# Mutating a minibinder against pentose-5-phosphate-3-epimerase

The target is a bacterial pentose-5-phosphate-3-epimerase.

Target sequence: MKIAPSILSADFANLLQDVKEIEEDADLLHIDVMDGHFVPNITIGPVVVKALRQYTSLPFDVHLMIENPDLYIEDFVKAGADIITVHQEACVHLHRTIQRIKGHEVHIRCCTESCHTS

Starting binder: LLKFHLKLPVEDDDYDDDDDDEEVFWFYFELVDGTITMSYERYSPGGGSLSETFTFKAKSTTKRDIFRQVVEIAKEIAREYLQ

Predicted structure:
Amino acid sequence: MKIAPSILSADFANLLQDVKEIEEDADLLHIDVMDGHFVPNITIGPVVVKALRQYTSLPFDVHLMIENPDLYIEDFVKAGADIITVHQEACVHLHRTIQRIKGHEVHIRCCTESCHTS
Amino acid sequence: LLKFHLKLPVEDDDYDDDDDDEEVFWFYFELVDGTITMSYERYSPGGGSLSETFTFKAKSTTKRDIFRQVVEIAKEIAREYLQ
Repeated sequence: MKIAPSILSADFANLLQDVKEIEEDADLLHIDVMDGHFVPNITIGPVVVKALRQYTSLPFDVHLMIENPDLYIEDFVKAGADIITVHQEACVHLHRTIQRIKGHEVHIRCCTESCHTS
Repeated sequence: LLKFHLKLPVEDDDYDDDDDDEEVFWFYFELVDGTITMSYERYSPGGGSLSETFTFKAKSTTKRDIFRQVVEIAKEIAREYLQ
């Protein structure tokens, strides 16, 4: 069983402190990215992912709840994502994007509308 | 308020080496006045979902200990689905 807490409800003014409180009981860190278009809320982008990357050894499981996610996958890979989950219904050219980043140690996952979009 | 997901392993490691569509539980919890309200949703690759909500007393006031308590309960719930 693998546990991946989401930083969505973290205190973003003290994000690293919140991550350190749960790190010992987690296997991955779950990062919910929302753009206000695919879902009605806006959260965070690659800048937050990059800021956190060097301060924890947890793998990053990034969930892109955004329209046109293939435009942004490379930005999240460069920020330090280890797993990127996208919604297939939001992708136009997902296969082409995967081909471009295939040399990275990153797993791309697709889900349908049945995936949870908290 | 924290949320987390739990991925279930395949029941037989000899036969599941490449299943990318594992069963996933999403757990949510909130602490109010020493009481934790916890809910979860179970997602299966073939569709279908299951949800429950319940409450229990927090054993501690620290974020670390509260998260540990919630994770232990989540693992117990998930083990019952493996049986």

All structures and effects on binding are computed predictions, presumably reasonable but not measured.

## Step 1: P9I/D16Y/E22Q

Problem: Pro9, on the binder's first strand, rests against target Met1, while binder loop residues Asp16 and Glu22 make no lasting contact. Is P9I/D16Y/E22Q a favourable change?

Solution: Yes, it is predicted to be favourable and becomes the template, the design on which further mutations are made. The binder shifts: its Ile9 forms a backbone hydrogen bond with target Lys2, Tyr16 meets target Ile83 and His107, and Gln22 grazes target Arg109. Replacing proline frees a backbone NH, which plausibly improves strand pairing, though no mutation is isolated.

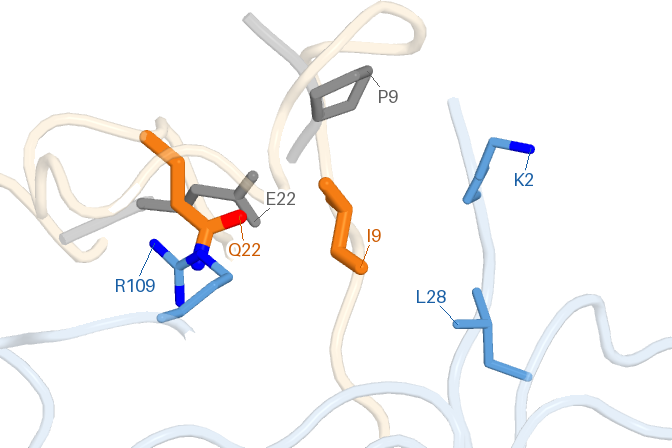
P9I/E22Q near target Lys2, Leu28 and Arg109, with the old binder overlaid on the new pose, old side chains gray, new ones orange and target residues blue. In every panel, a dashed line is a polar contact in that particular model; the text follows the consensus of the predictions, so the two can differ.

## Step 2: L6N

Problem: Leu6, on the binder's first strand, lies against target Ile3 and Pro5. Does binding get worse or better with L6N?

Solution: Worse, the prediction says. Asn6 only brushes target Ser9, and binder Lys7 switches its backbone pairing from target Ala4 to Ser6. Without a hydrophobic anchor, the strand seems to slip out of register.

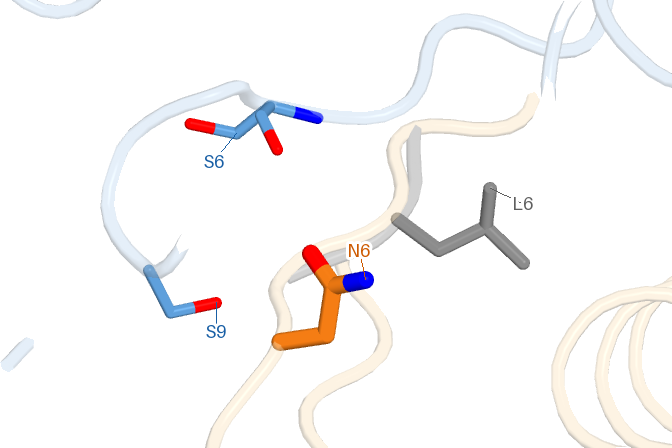
L6N, with target Ser6 and Ser9.

## Step 3: L6V/I9W/D19R

Problem: Binder Leu6 touches target Ile3 and Pro5, Ile9 pairs with target Lys2, and loop residue Asp19 skims target Arg109 and Cys110. Does L6V/I9W/D19R hold on as well as the template?

Solution: No, it is predicted to hold on less well. Trp9 keeps the backbone bond and spreads over target Lys2, Leu28, Asp61, Ile83 and Arg109, while Arg19 grazes target Cys110. The shorter Val6 loses target Pro5, which may outweigh the tryptophan's added packing, although any of the mutations could be responsible.

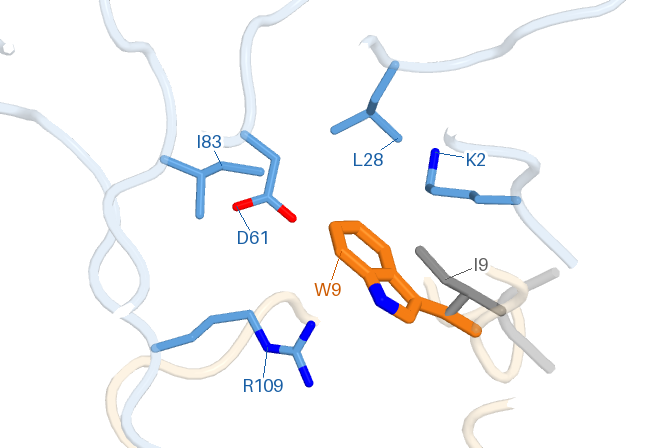
I9W, with target Lys2, Leu28, Asp61, Ile83 and Arg109.

## Step 4: Y16F

Problem: Binder Tyr16 leans from its loop onto target Ile83 and His107. Is Y16F favourable?

Solution: It is predicted to be neutral, so the template stays. Phe16, lacking the hydroxyl, only grazes target His107, which suggests that the tyrosine's packing contributes little.

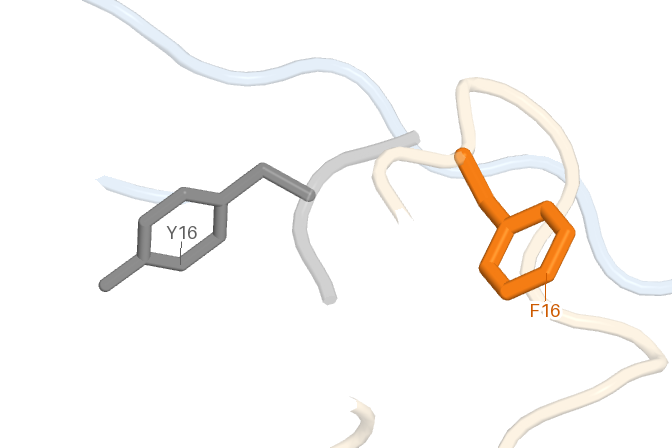
Y16F, with no target residue near enough to draw.

## Step 5: E41D/F67Q/R68L

Problem: On the binder's helix, Phe67 covers target Pro5, Ile22 and Asp25, and Arg68 forms salt bridges with target Glu24 and Asp25. Glu41, on the binder's third strand, has no steady partner. Is binding worse or better with E41D/F67Q/R68L?

Solution: Far worse, as modelled. Gln67 retains only target Ile22, Leu68 touches target Asp25 but forms no salt bridges, and Asp41 skims target Thr117. Putting a polar amide in place of a ring on a largely hydrophobic patch is a likely cost, though not separated here.

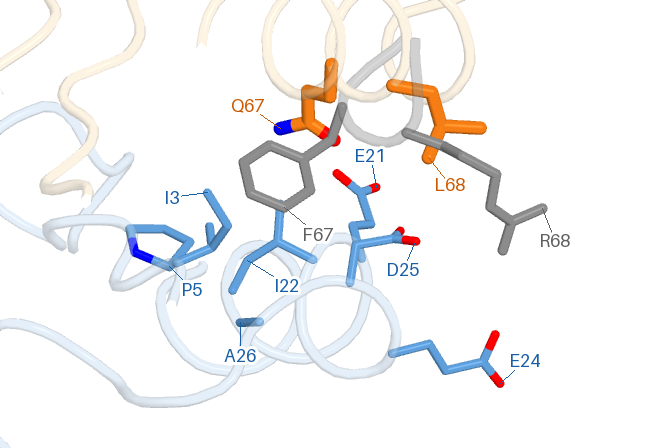
F67Q/R68L, with target Pro5, Ile22, Glu24 and Asp25.

## Step 6: F67I

Problem: Binder Phe67 spans target Pro5, Ile22 and Asp25. With F67I alone, does the binder hold on as well?

Solution: No, its predicted hold weakens. Ile67 reaches only target Ile22, and a new salt bridge from binder Lys63 to target Glu21 does not compensate. Hydrophobicity alone appears insufficient: the site probably needs the reach of the broad, flat ring.

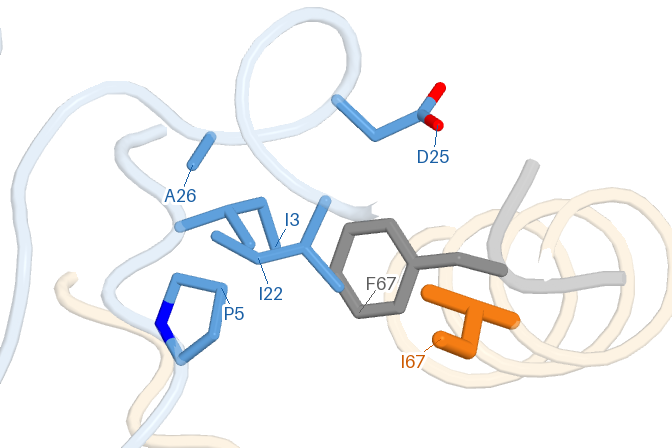
F67I, with target Pro5, Ile22 and Asp25.

## Step 7: E41N

Problem: Binder Glu41, on the third strand, makes no lasting target contact. Is E41N favourable?

Solution: It is computed to be neither favourable nor harmful, and is not kept. Asn41 also lacks a steady partner, so the charge here seems dispensable.

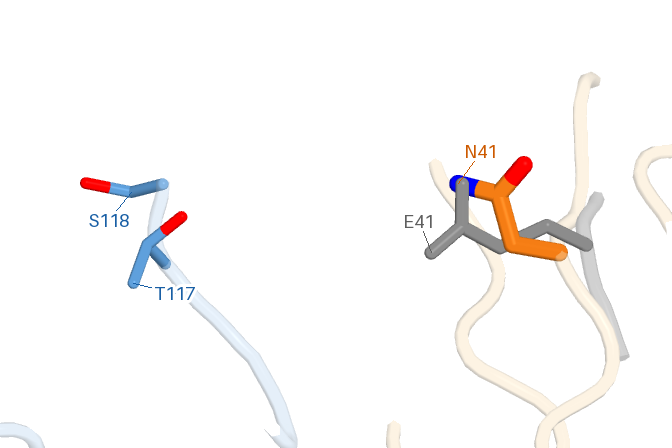
E41N, with target Thr117 and Ser118.

## Step 8: K7V/D19Y/R79S

Problem: Lys7, on the binder's first strand, pairs with target Ala4, touches target His30 and forms a salt bridge with target Asp61. Binder Asp19 skims target Arg109 and Cys110, and helix residue Arg79 rests on target Met1. Does K7V/D19Y/R79S make binding worse or better?

Solution: Worse, by prediction. Val7 keeps the backbone bond and packing but loses the salt bridge, and Ser79 scarcely reaches target Met1. These losses may outweigh Tyr19's new contacts with target Ile98 and Cys110.

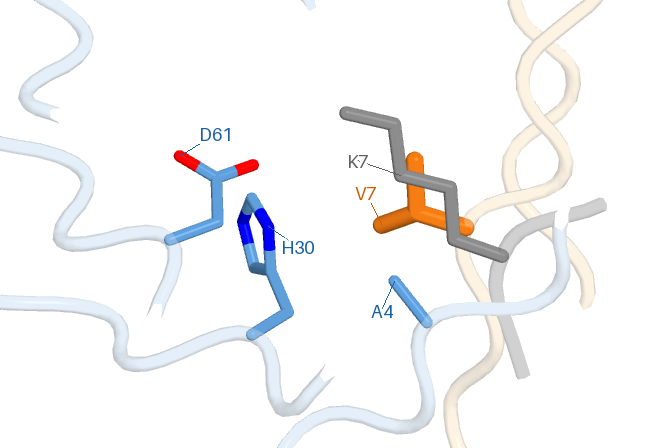
K7V, with target Ala4, His30 and Asp61.

## Step 9: Y43I/F67L/R68Y

Problem: Tyr43, on the binder's third strand, touches target Ser114. Binder Phe67 covers target Pro5, Ile22 and Asp25, and Arg68 pairs with target Glu24 and Asp25. Does Y43I/F67L/R68Y hold on as well?

Solution: No, it is expected to hold on far less well. Ile43 hardly reaches target Ser114, Leu67 keeps only target Ile22, and Tyr68 has no steady contact. Leucine repeats the pattern of F67I, so the missing ring probably explains part of the decline.

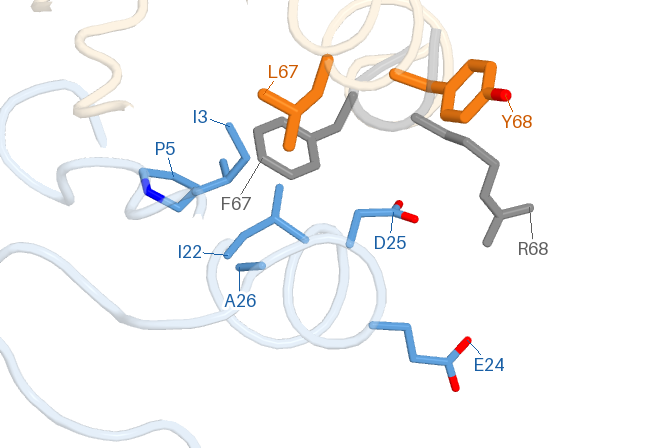
F67L/R68Y, with target Pro5, Ile22, Glu24 and Asp25.

## Step 10: L8M/Y16F/D19S

Problem: Leu8, on the binder's first strand, sits against target Met1 and Ile3. In the binder's loop, Tyr16 meets target Ile83 and His107, and Asp19 skims target Arg109 and Cys110. Is L8M/Y16F/D19S favourable?

Solution: The prediction is neutral, and the template stays. Met8 preserves leucine's contacts, as might be expected of another flexible hydrophobic side chain. Phe16 and Ser19 merely brush target Ile108 and Cys110, respectively.

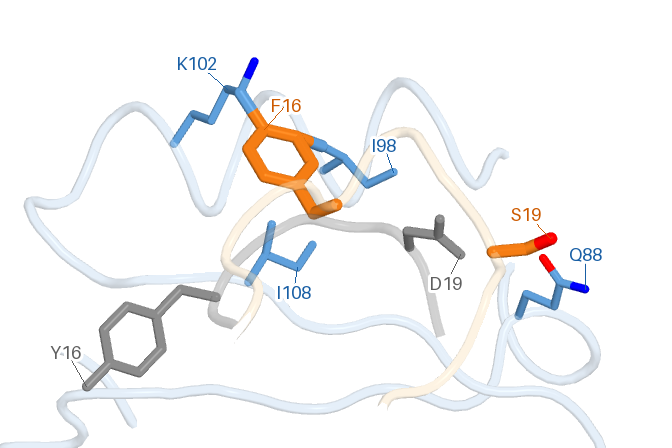
Y16F/D19S, with target Gln88, Ile98, Lys102 and Ile108.

## Step 11: Y16K

Problem: Binder Tyr16 lies against target Ile83 and His107. Does binding get worse or better with Y16K?

Solution: Better, as predicted, and this variant becomes the template. Lys16 has no steady target contact, and binder Tyr15 also leaves target Ile83, so the contacts do not explain the gain. One possibility is that a positive charge eases repulsion within this very acidic binder loop.

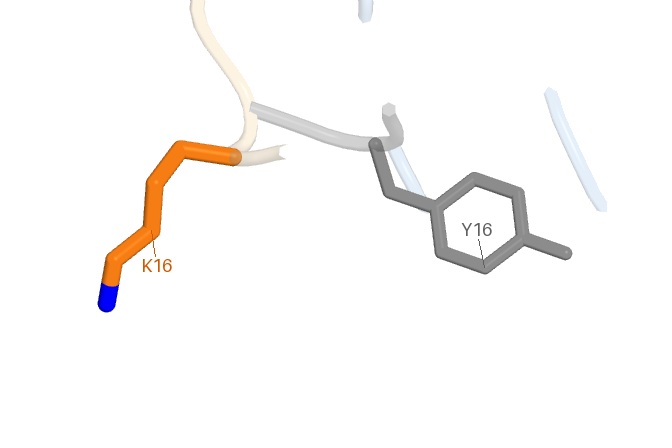
Y16K, with no target residue near enough to draw.

## Step 12: K7L/Y43L/R68M

Problem: Binder Lys7 pairs with target Ala4 and forms a salt bridge with target Asp61, close to the like charge of target Arg109. Binder Tyr43 grazes target Ser114, and Arg68 bridges to target Asp25. Does K7L/Y43L/R68M hold on as well as the new template?

Solution: No, its modelled hold is far weaker. Leu7 keeps the backbone bond and touches target Ala4 and His30, Leu43 meets target Cys115, and Met68 rests on target Asp25. Both salt bridges disappear. The lost link to target Asp61 echoes step 8 and is a plausible contributor.

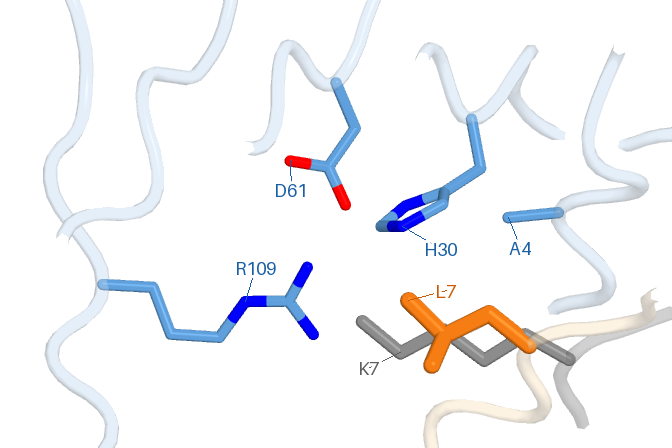
K7L, with target Ala4, His30, Asp61 and Arg109.

## Step 13: K16H/K63H/V71Y

Problem: On the binder's helix, Lys63 forms a salt bridge with target Asp18 and touches target Glu21, while Val71 sits on target Ile3. Binder Lys16 has no steady partner. Is K16H/K63H/V71Y favourable?

Solution: No, it is predicted to be strongly unfavourable. His16 remains unengaged, and His63 trades the salt bridge for a hydrogen bond to target Glu21. Tyr71 keeps target Ile3 and extends to target Pro5 and Asp25, which binder Phe67 loses. The larger residue may be crowding Phe67 aside, though the lost lysines could also matter.

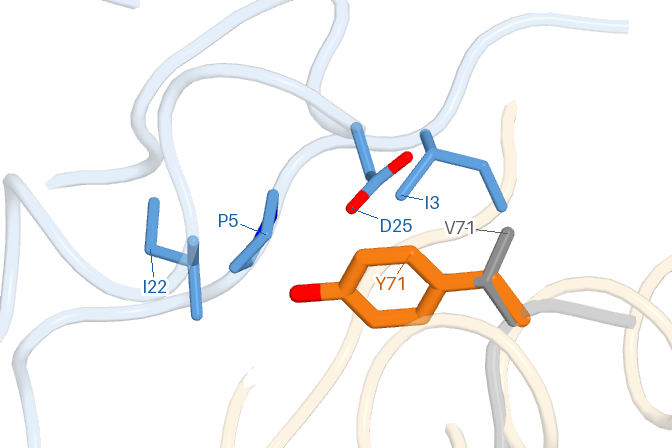
V71Y, with target Ile3, Pro5, Ile22 and Asp25.

## Step 14: L8H/D17E/R79V

Problem: Binder Leu8 contacts target Met1 and Ile3, Arg79 also touches target Met1, and loop residue Asp17 has no steady partner. Is binding worse or better with L8H/D17E/R79V?

Solution: Far worse, according to the prediction. Glu17 gains a backbone hydrogen bond with target Cys110 and Val79 keeps target Met1, but His8 loses target Ile3. A polar ring on this hydrophobic surface is the likeliest cause, though it is not tested alone.

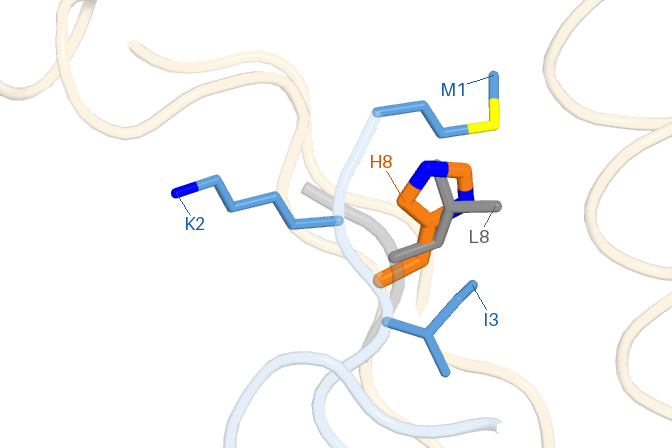
L8H, with target Met1, Lys2 and Ile3.

## Step 15: E11Q/R68I/R79I

Problem: Binder loop residue Glu11 brushes target Met1 and Lys2, Arg68 forms a salt bridge with target Asp25, and Arg79 lies against target Met1. Does E11Q/R68I/R79I hold on as well?

Solution: Yes, about as well by prediction, and the template stays. Gln11 has no lasting contact, while Ile68 and Ile79 still touch target Asp25 and Met1, respectively. Neither arginine's charge seems essential, which points suspicion toward the other mutations in steps 5, 9 and 12.

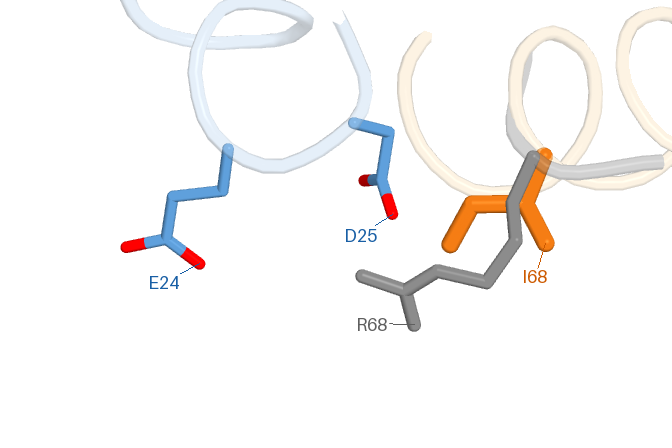
R68I, with target Glu24 and Asp25.

## Step 16: E41H

Problem: Binder Glu41 still has no steady partner on the target. Is E41H favourable?

Solution: It is modelled as neutral and is not kept. His41 makes no lasting contact either, suggesting again that this strand position lies outside the working interface.

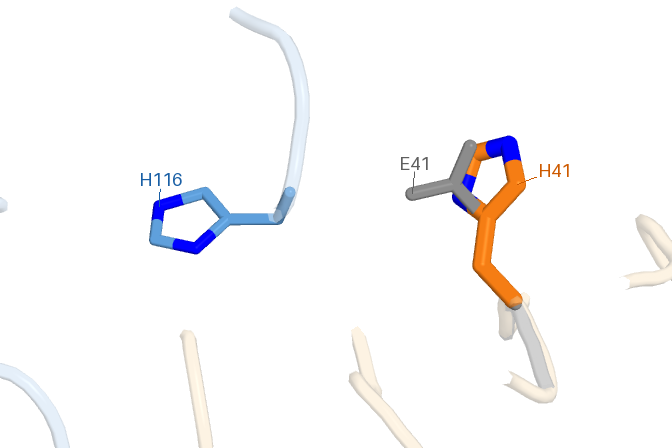
E41H, with target His116.

## Step 17: K7Y/L8Y/E41Q

Problem: Binder Lys7 engages target Ala4 and Asp61, Leu8 covers target Met1 and Ile3, and Glu41 is unengaged. Does K7Y/L8Y/E41Q make binding worse or better?

Solution: Predicted binding is far worse. The binder shifts, and its Tyr7 only grazes target Lys2, Ala4 and Asp61, without the backbone bond or salt bridge. Tyr8 loses target Ile3, and Gln41 stays unengaged. Adjacent bulky rings probably disrupt the strand pairing.

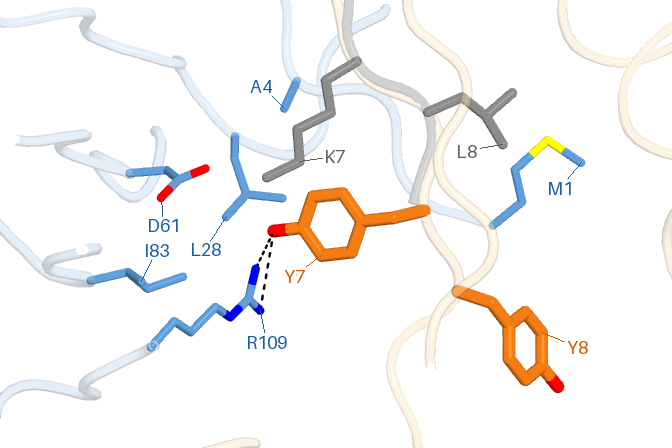
K7Y/L8Y, with target Met1, Ala4, Asp61 and Arg109.

## Step 18: W26S

Problem: Trp26, on the binder's second strand, lies against target Ser6, His30 and His116. Does W26S hold on as well?

Solution: No, it is predicted to hold on less well. Ser26 has no steady contact, and binder Lys7 loses its packing against target Ala4 and its salt bridge to target Asp61. The large indole probably both fills this site and steadies the first strand.

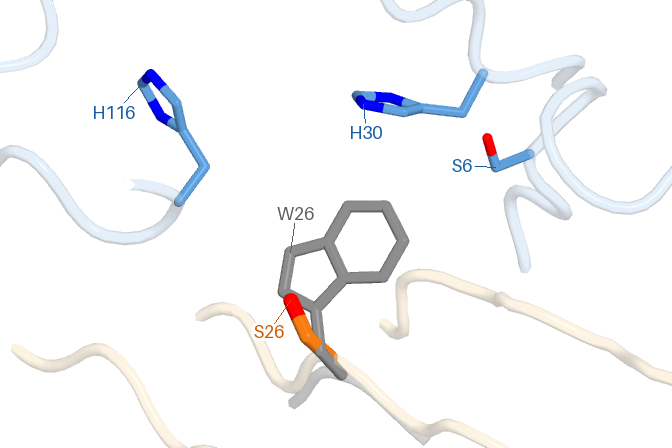
W26S, with target Ser6, His30 and His116.

## What this target wants from a binder

The best design is the template from step 11. It carries P9I/D16K/E22Q relative to the start and is predicted to bind far better, with a confidently modelled interface.

Final binder: LLKFHLKLIVEDDDYKDDDDDQEVFWFYFELVDGTITMSYERYSPGGGSLSETFTFKAKSTTKRDIFRQVVEIAKEIAREYLQ

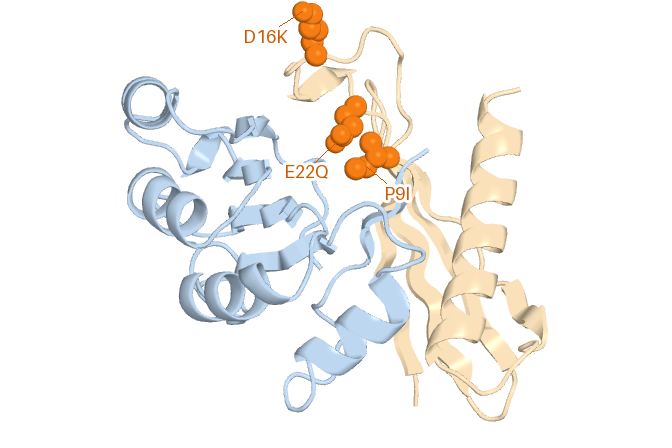
The final complex, with the target pale blue, the binder pale orange and side chains that differ from the start as orange spheres.

The predictions favour a first strand whose backbone pairs through binder positions 5, 7 and 9 with target Ser6, Ala4 and Lys2. Along it, they prefer Leu6 against target Ile3 and Pro5, Lys7 near target Asp61, leucine or methionine at 8 against target Met1 and Ile3, and isoleucine over proline at 9. The preferences at 7, 8 and 9 rest on combined mutations.

Single mutations support large aromatic side chains at binder positions 26 and 67: tryptophan against target His30 and His116, and phenylalanine across target Pro5, Ile22 and Asp25. Less certainly, the binder's helix benefits from a compact Val71 and from Lys63 facing target Asp18. Lysine is favoured at binder position 16 despite lacking a steady contact, position 41 tolerates asparagine or histidine, and 68 and 79 accept isoleucine.

The predictions argue against polar residues at binder positions 6 and 8, bulky rings at 7, 8 and 71, and smaller replacements for Trp26 or Phe67.